A binder for this site on the stress-response A/B barrel domain-containing protein from Alphaproteobacteria has to deal with two kinds of surface at once. One is a strand offering backbone hydrogen bonds among hydrophobic side chains. The other is a stretch of helix and loop where glycines and prolines sit between polar groups.

Target sequence: MTVQHIVMLEFNDGVDEDTRMTSLRAVEGLKDKIDGIERIESGKDFSGRAGEFTHAVIVTMRDREVLSAYGPHPAHKEVQGLLGPVVKTLWVIDFEPS

Starting minibinder, 93 residues: MEYRRVLEVRDGDLLLDAWRGDDGSVLVFLYSLRDLVEVWVRLRRTPRGWEVVGSFQPRIRDRELEERFLRAFERNLPPEQAREIRRFFERRR

Here is the predicted structure of the unmutated complex.
């Protein structure tokens, strides 16, 4: 059963578009660094309904074992070091499709 | 902006990393291997002391887990930083 790791995030005020995109490309690069990630997509909200959130990331993982390895993975920690300086707020929902 | 890791500690089933930026800000990550829950906070030095200026998962629904996280910050971080982190989480309850 795949796991959908859904992220909504808000960048700090004043973070320019190049920095936002570099950060998101680093997140997308995790697909190549962590075994069991099937897909990563990210994008800017255009709905006007996301409150303070500006962007979303969707990570599809093979199973819960991949999720357990993902959190402490060195590559994921590196990406956290890039996001932490530029993200104001980030929320996560994890689920298995019904 | 460059961040360098200045602390890496395992505190039971909790993993704590702290990073310092060139501007003196601090990123602190805490991950529970048991519960698969993670938080981070970004702290900035101000004339009045430390202030939380960014966060991930700023509200933890499990009160026991939250207290375990707060105590881990208190054991491993400078007291002034840990105190501000506790105030931050308590305001958000």
């Amino acid at each position: 059963m795949t796991v959908q790791h859904i992220v909504m995030l808000e960048f700090n005020d004043g973070v320019d578009e190049d920095t936002r995109m570099t950060s998101l490309r680093a997140v997308e690069g995790l697909k190549d660094k962590i075994d069991g990630i099937e897909r990563i997509e990210s994008g800017k909200d255009f709905s006007g309904r996301a409150g303070e959130f500006t962007h979303a990331v969707i990570v599809t993982m093979r199973d819960r074992e991949v999720l357990s390895a993902y959190g402490p993975h060195p590559a994921h920690k590196e990406v956290q070091g890039l996001l932490g300086p530029v993200v104001k707020t980030l929320w996560v929902i994890d689920f298995e499709p019904s | 902006m460059e961040y360098r890791r200045v602390l890496e500690v395992r505190d039971g089933d909790l993993l704590l990393d702290a990073w310092r930026g060139d501007d003196g800000s601090v990123l602190v990550f805490l991950y529970s291997l048991r519960d698969l829950v993670e938080v981070w906070v970004r702290l900035r030095r101000t004339p009045r002391g430390w202030e939380v200026v960014g966060s991930f998962q700023p509200r933890i629904r499990d009160r026991e887990l939250e207290e375990r996280f707060l105590r881990a910050f208190e054991r491993n971080l400078p007291p002034e930083q840990a105190r501000e982190i506790r105030r931050f989480f308590e305001r958000r309850r």

All structures and binding changes here are computational predictions, with nothing measured in the lab. Each variant is built on and compared with the baseline, meaning the best design so far.

The first change is F56Q, in binder strand 5, where phenylalanine lies against target L90 and V92. Predicted affinity rises sharply. Glutamine still touches L90, and neighboring binder Q57 gains a hydrogen bond to the backbone of target V92. A slimmer, more flexible side chain may let the two backbones settle together. F56Q joins the baseline.

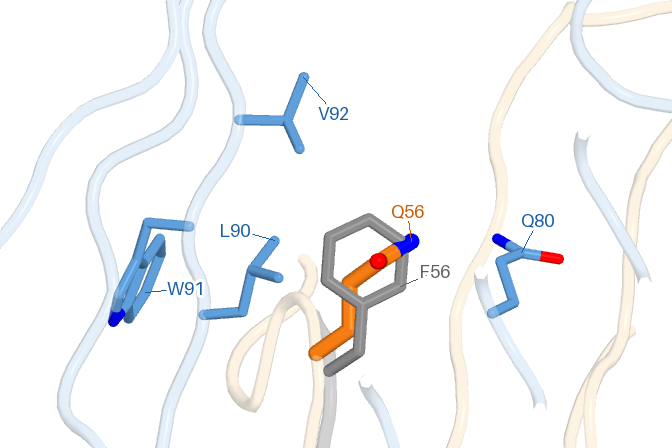
F56Q beside target Q80, L90, W91 and V92, with the old side chain gray, the new one orange and target residues blue. Only one of the repeated predictions is pictured each time, with dashes for its possible hydrogen bonds; the discussion ignores those that don't recur across predictions.

W40Y/G54E alters a strand 4 tryptophan that covers target G84 and V87, and a strand 5 glycine that grazes target V87 and K88. This variant is predicted to bind far worse. It has no reliably modelled placement, so there are no new contacts to interpret. The smaller ring, the added glutamate or both could be responsible.

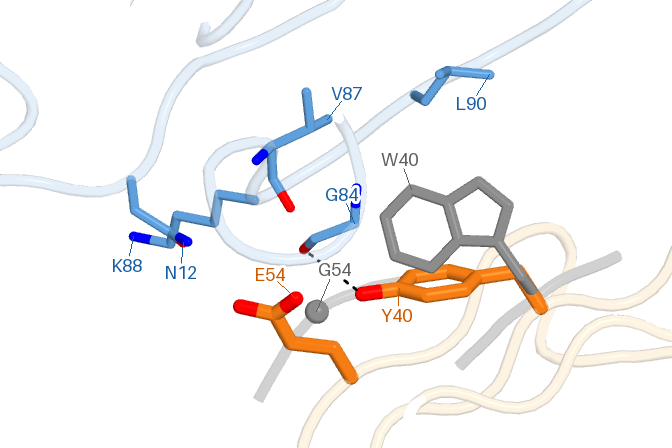
W40Y/G54E with target G84, V87 and K88.

R42A replaces a strand 4 arginine that hydrogen-bonds to target N12 and the backbone of G84 and V87, while resting against P85. Predicted affinity falls steeply. Alanine only brushes G84, and probably suffers from having no polar side chain to offer this loop.

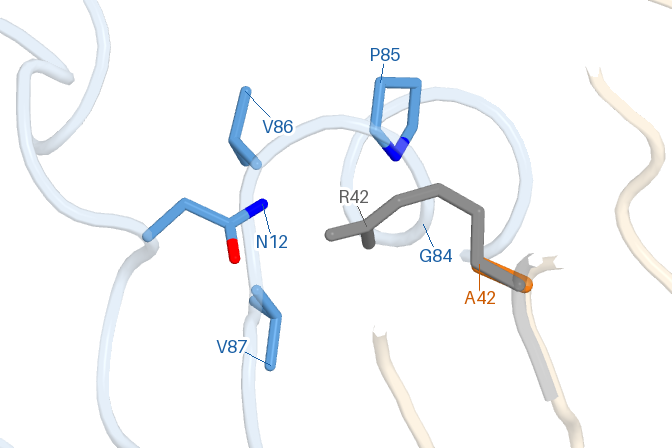
R42A with target N12 and G84 through V87.

In Y31W/L33E, the original strand 3 tyrosine sits over target G71 and P72, while the loop leucine has no lasting target contact. The pair is predicted to bind more tightly. Tryptophan keeps the tyrosine's partners and extends to target S68, whereas the glutamate stays off the interface. A broader ring plausibly suits the shallow surface around a glycine, although the two changes are not separated here. Both carry forward alongside F56Q.

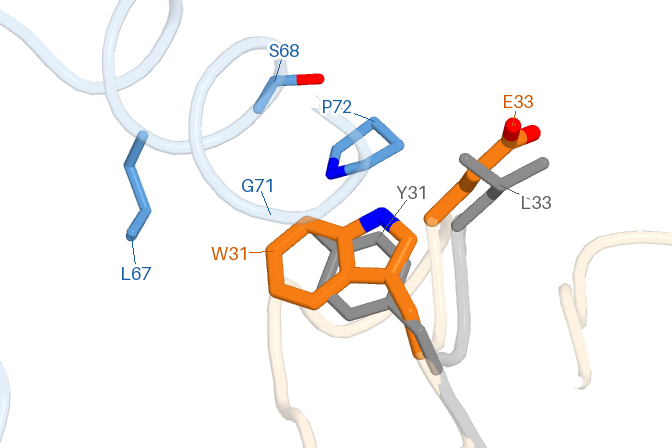
Y31W/L33E with target L67, S68, G71 and P72.

Q56F restores phenylalanine where the baseline's glutamine now touches both target L90 and V92. Predicted affinity decreases greatly. The ring contacts L90 but not V92. Having hydrophobic neighbors apparently does not make the more hydrophobic residue the better fit.

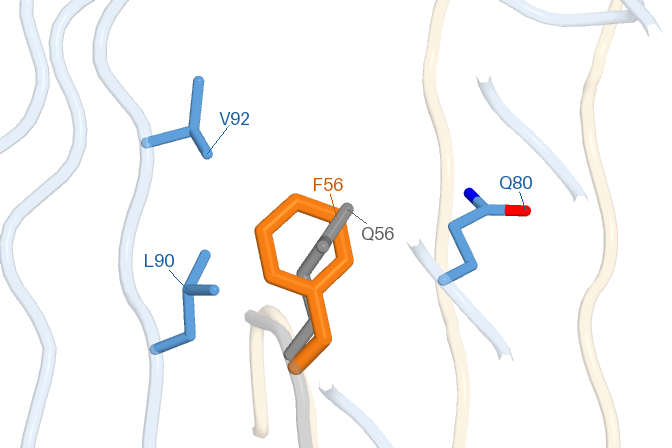
Q56F beside target Q80, L90 and V92.

A72L enlarges an alanine in binder helix 1 that makes no consistent contact with the target. The variant is predicted to bind more weakly. Leucine makes none either, so the contacts do not explain the result.

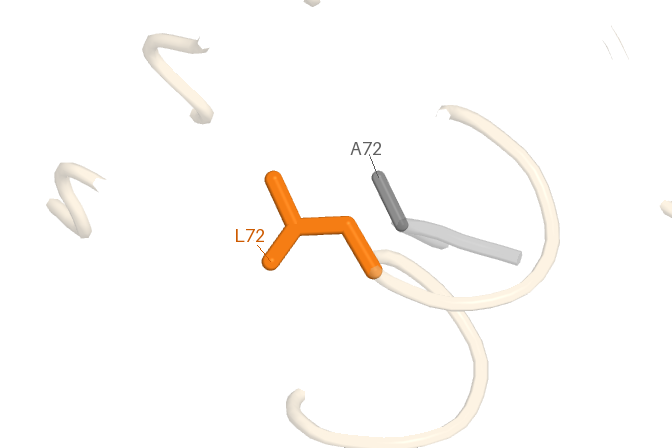
A72L in the binder, with no target residue near enough to draw.

G54Y/Q57W changes the glycine near target V87 and K88, plus a loop glutamine that pairs backbones with target L90, touches W91 and hydrogen-bonds to the V92 backbone. Predicted affinity falls a long way. Tyrosine meets target K88 and T89 and bonds to the L90 backbone, and binder W19 reaches target G81, but W57 has no stable partner. Binder S55 loses its backbone bond to target K88, and binder R42 loses target N12 and P85. Disrupted strand pairing is a likely cause, though neither change is isolated.

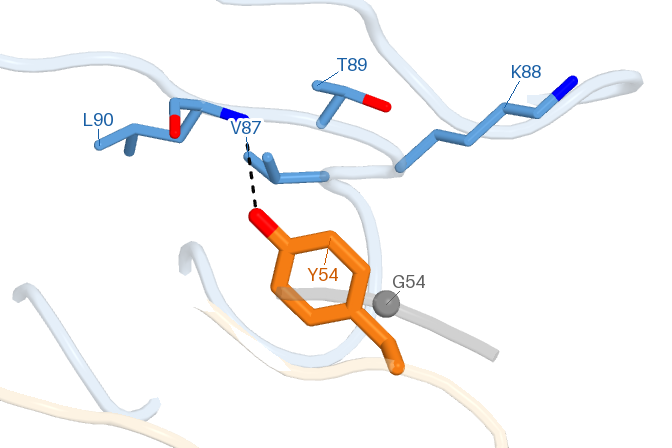
G54Y with target V87, K88, T89 and L90.

L30F/G54M combines a change at a strand 3 leucine that is off the interface with another at the glycine skimming target V87 and K88. The result is predicted to bind much more weakly. F30 stays out of contact and methionine leans on K88. Binder W40 trades target V87 for L83 and L90, while binder L27 and R42 lose target P85 and N12, respectively. Bulk at position 54 may shift the interface, but an internal effect of F30 is also possible.

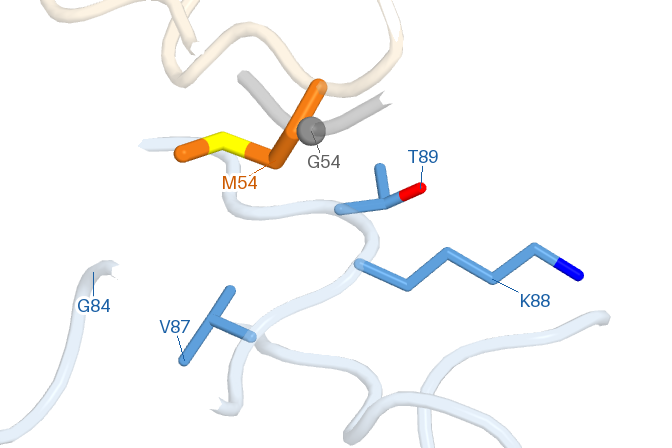
G54M with target G84, V87, K88 and T89.

Y3I swaps out a strand 1 tyrosine resting on target P85. Predicted affinity is essentially unchanged. Isoleucine touches target G81 and P85, while binder L27 loses P85. Either side chain seems able to cover this spot, and the baseline keeps tyrosine.

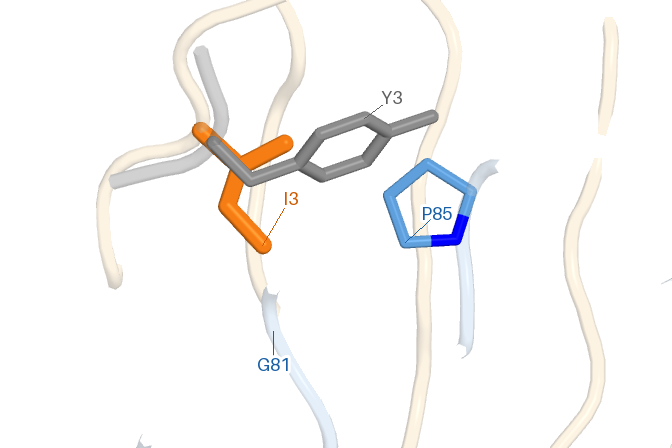
Y3I beside target G81 and P85.

W31Y/Q56F reverts the tryptophan over target S68, G71 and P72 and the glutamine against target L90 and V92. This combination is predicted to bind much worse. Tyrosine gives up S68 and bonds to the backbone of target L67. Phenylalanine retains the glutamine's partners, but binder Q57 loses its bond to V92 and binder L27 loses target P85. Since Q56F alone is very costly, the share due to W31Y is unclear.

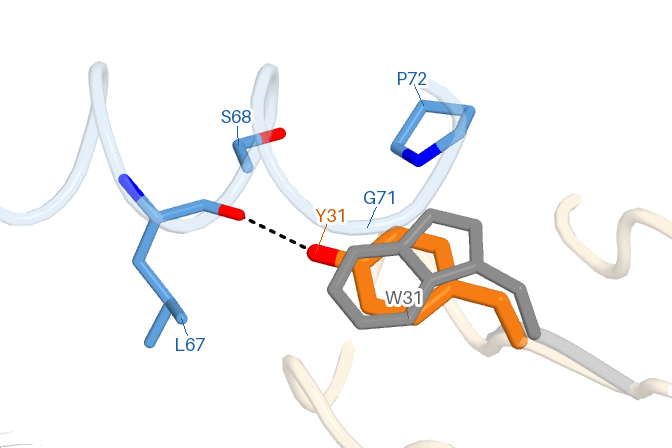
W31Y with target L67, S68, G71 and P72.

Y3I/R42A removes the tyrosine on target P85 together with the arginine bonded to target N12, G84 and V87. There is a large decrease in predicted affinity. Isoleucine touches target G81 and binder M1 picks up P85, but alanine holds no contact and binder R59 leaves target W91. The earlier single changes point to R42A as the main cause.

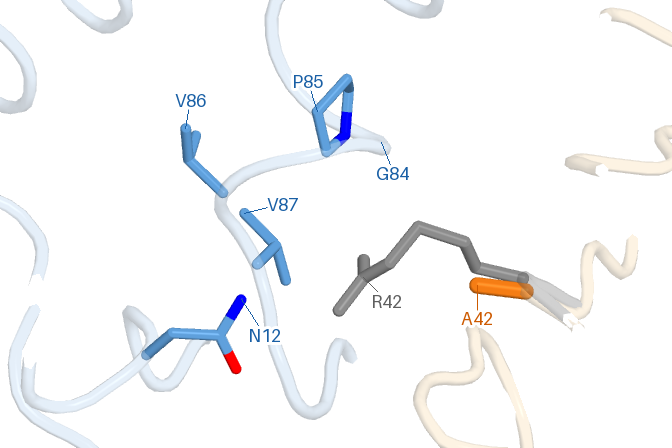
R42A, from Y3I/R42A, with target N12 and G84 through V87.

Q57I changes only the loop glutamine that engages target L90, W91 and V92. Predicted affinity falls sharply. Isoleucine preserves the backbone pairing with L90 and touches target T89 and W91, but the V92 hydrogen bond is gone. Binder P58 also comes away from T89 and W91, and binder W40 from target G84. A branched, nonpolar side chain probably both removes a polar anchor and fits the loop poorly.

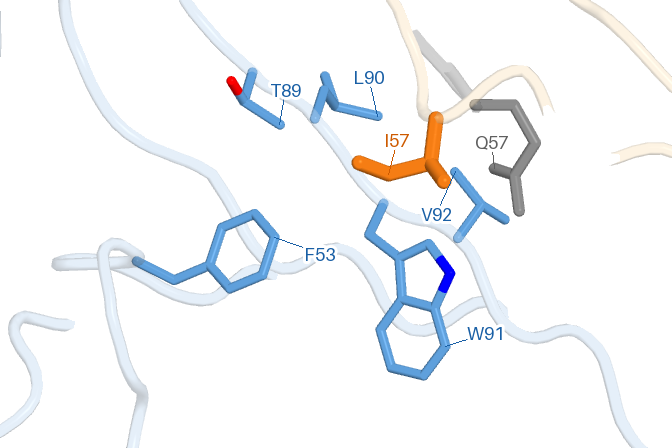
Q57I with target F53 and T89 through V92.

L27K puts lysine in strand 3, where leucine covers target G84 and P85. The variant is predicted to bind far more weakly. Lysine keeps only G84. Binder M1 reaches P85, but binder W40, R42 and R59 lose their close fit against target G84, P85 and W91, respectively. This patch has no opposite charge, so partly burying a lysine is likely to be expensive.

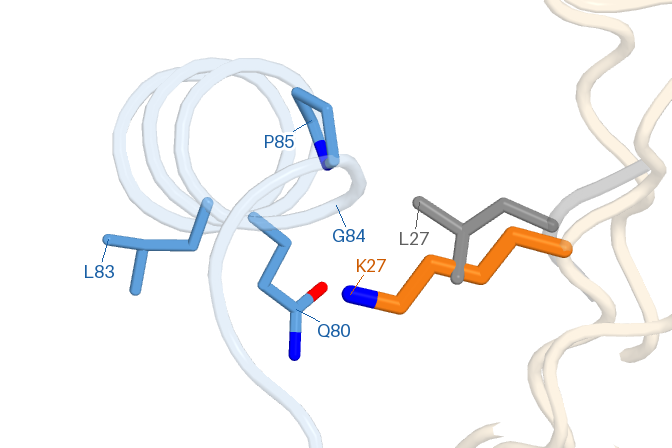
L27K with target Q80, L83, G84 and P85.

W19D/R42N replaces a strand 2 tryptophan that grazes target K77, and the arginine spanning target N12, G84, P85 and V87. Predicted affinity holds about level, and the baseline stays. Aspartate has no persistent contact, and asparagine only skims G84 and P85. Binder W40 gains target L90, binder L27 loses P85, and binder R5 sits near the like-charged K77. The arginine's hydrogen bonds are thus dispensable in this context. Asparagine may suit the loop better than alanine, or W19D may compensate; the contacts do not settle it.

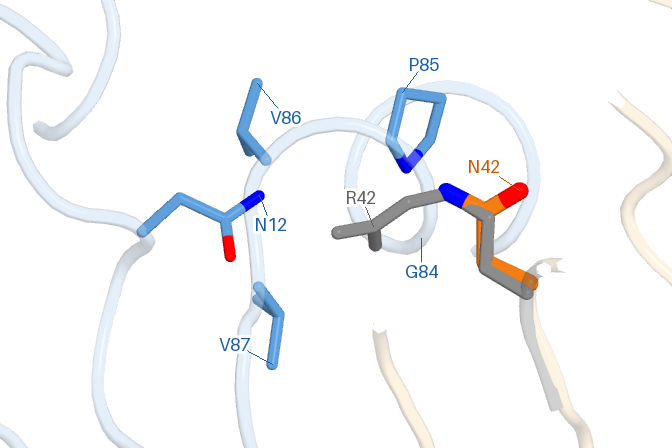
R42N with target N12 and G84 through V87.

R42Y/G54W puts rings in place of that same arginine and the glycine beside target V87 and K88. Predicted affinity decreases steeply. Tyrosine only just reaches target G84 and P85. Tryptophan lies against G84, V87 and K88 and takes over the arginine's backbone hydrogen bonds. Among other shifts, binder L27 loses G84 and P85, and binder F29 moves from target Q80 to P72. The rings may make their local contacts at the expense of the wider fit.

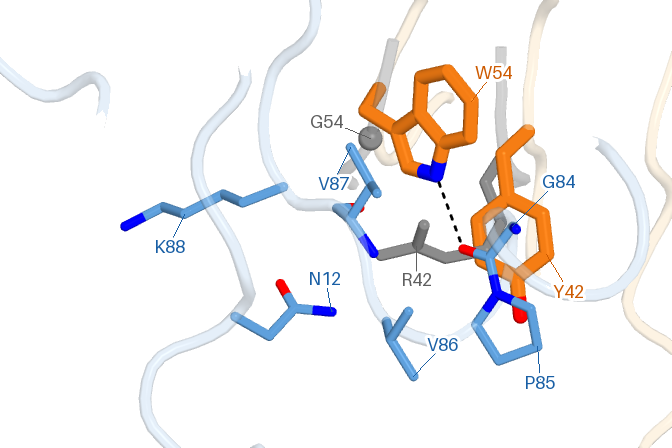
R42Y/G54W with target N12 and G84 through K88.

R59W replaces a loop arginine lying against target W91. This variant is predicted to bind far worse. The new ring still meets W91, and binder W40 gains target L90, but binder Q57 loses its bond to target V92 and binder P58 loses target T89 and W91. The rigid ring probably unseats a loop that accommodates a flexible arginine.

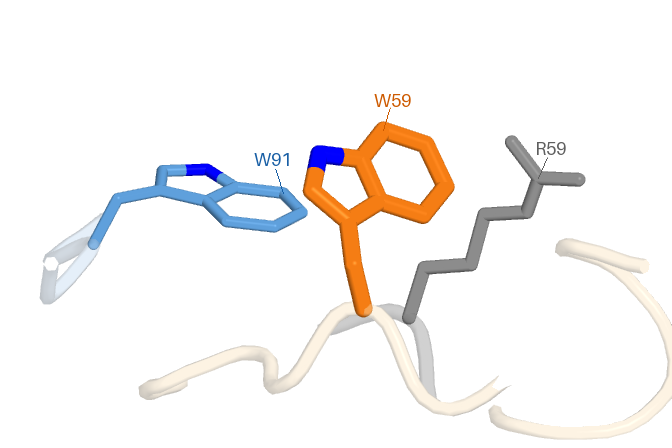
R59W beside target W91, with the old binder laid onto the new pose.

The best design overall is Y31W/L33E/F56Q, which has a confidently modelled interface and is predicted to bind far more tightly than the start.

Final sequence: MEYRRVLEVRDGDLLLDAWRGDDGSVLVFLWSERDLVEVWVRLRRTPRGWEVVGSQQPRIRDRELEERFLRAFERNLPPEQAREIRRFFERRR

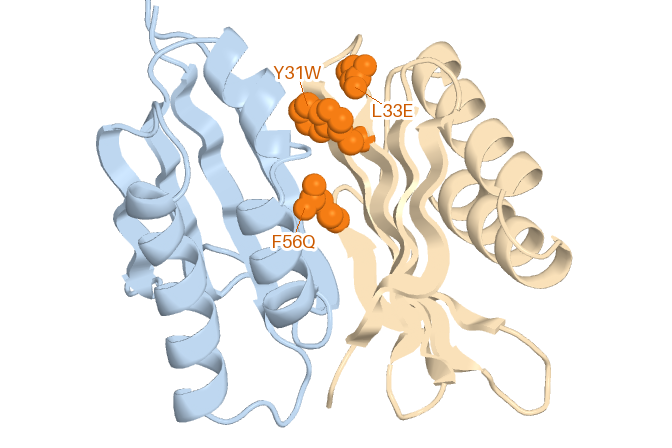
The final complex, with the target pale blue, the binder pale orange and side chains that differ from the start as orange spheres.

The predictions favor a binder that lies closely along the target strand from K88 to V92. Binder S55 and Q57 supply the backbone pairing, with P58 and R59 against target W91. Glutamine is clearly preferred to phenylalanine at 56 and to isoleucine at 57, and arginine to tryptophan at 59.

Over the target's glycine and proline patches, they favor uncharged cover from binder L27, W40 and probably tryptophan at 31, while position 3 accepts tyrosine or isoleucine. Binder D17 and E38 form salt bridges with target K77, though no variant tests them. Position 42 appears to want a polar side chain: arginine, or asparagine when accompanied by W19D.

The changes to avoid, on these predictions, are lysine at 27, alanine at 42 and probably bulk at G54, although that glycine is only ever changed alongside another residue. New local contacts tend not to pay when they loosen the strand pairing or the binder's fit around target G84 and P85.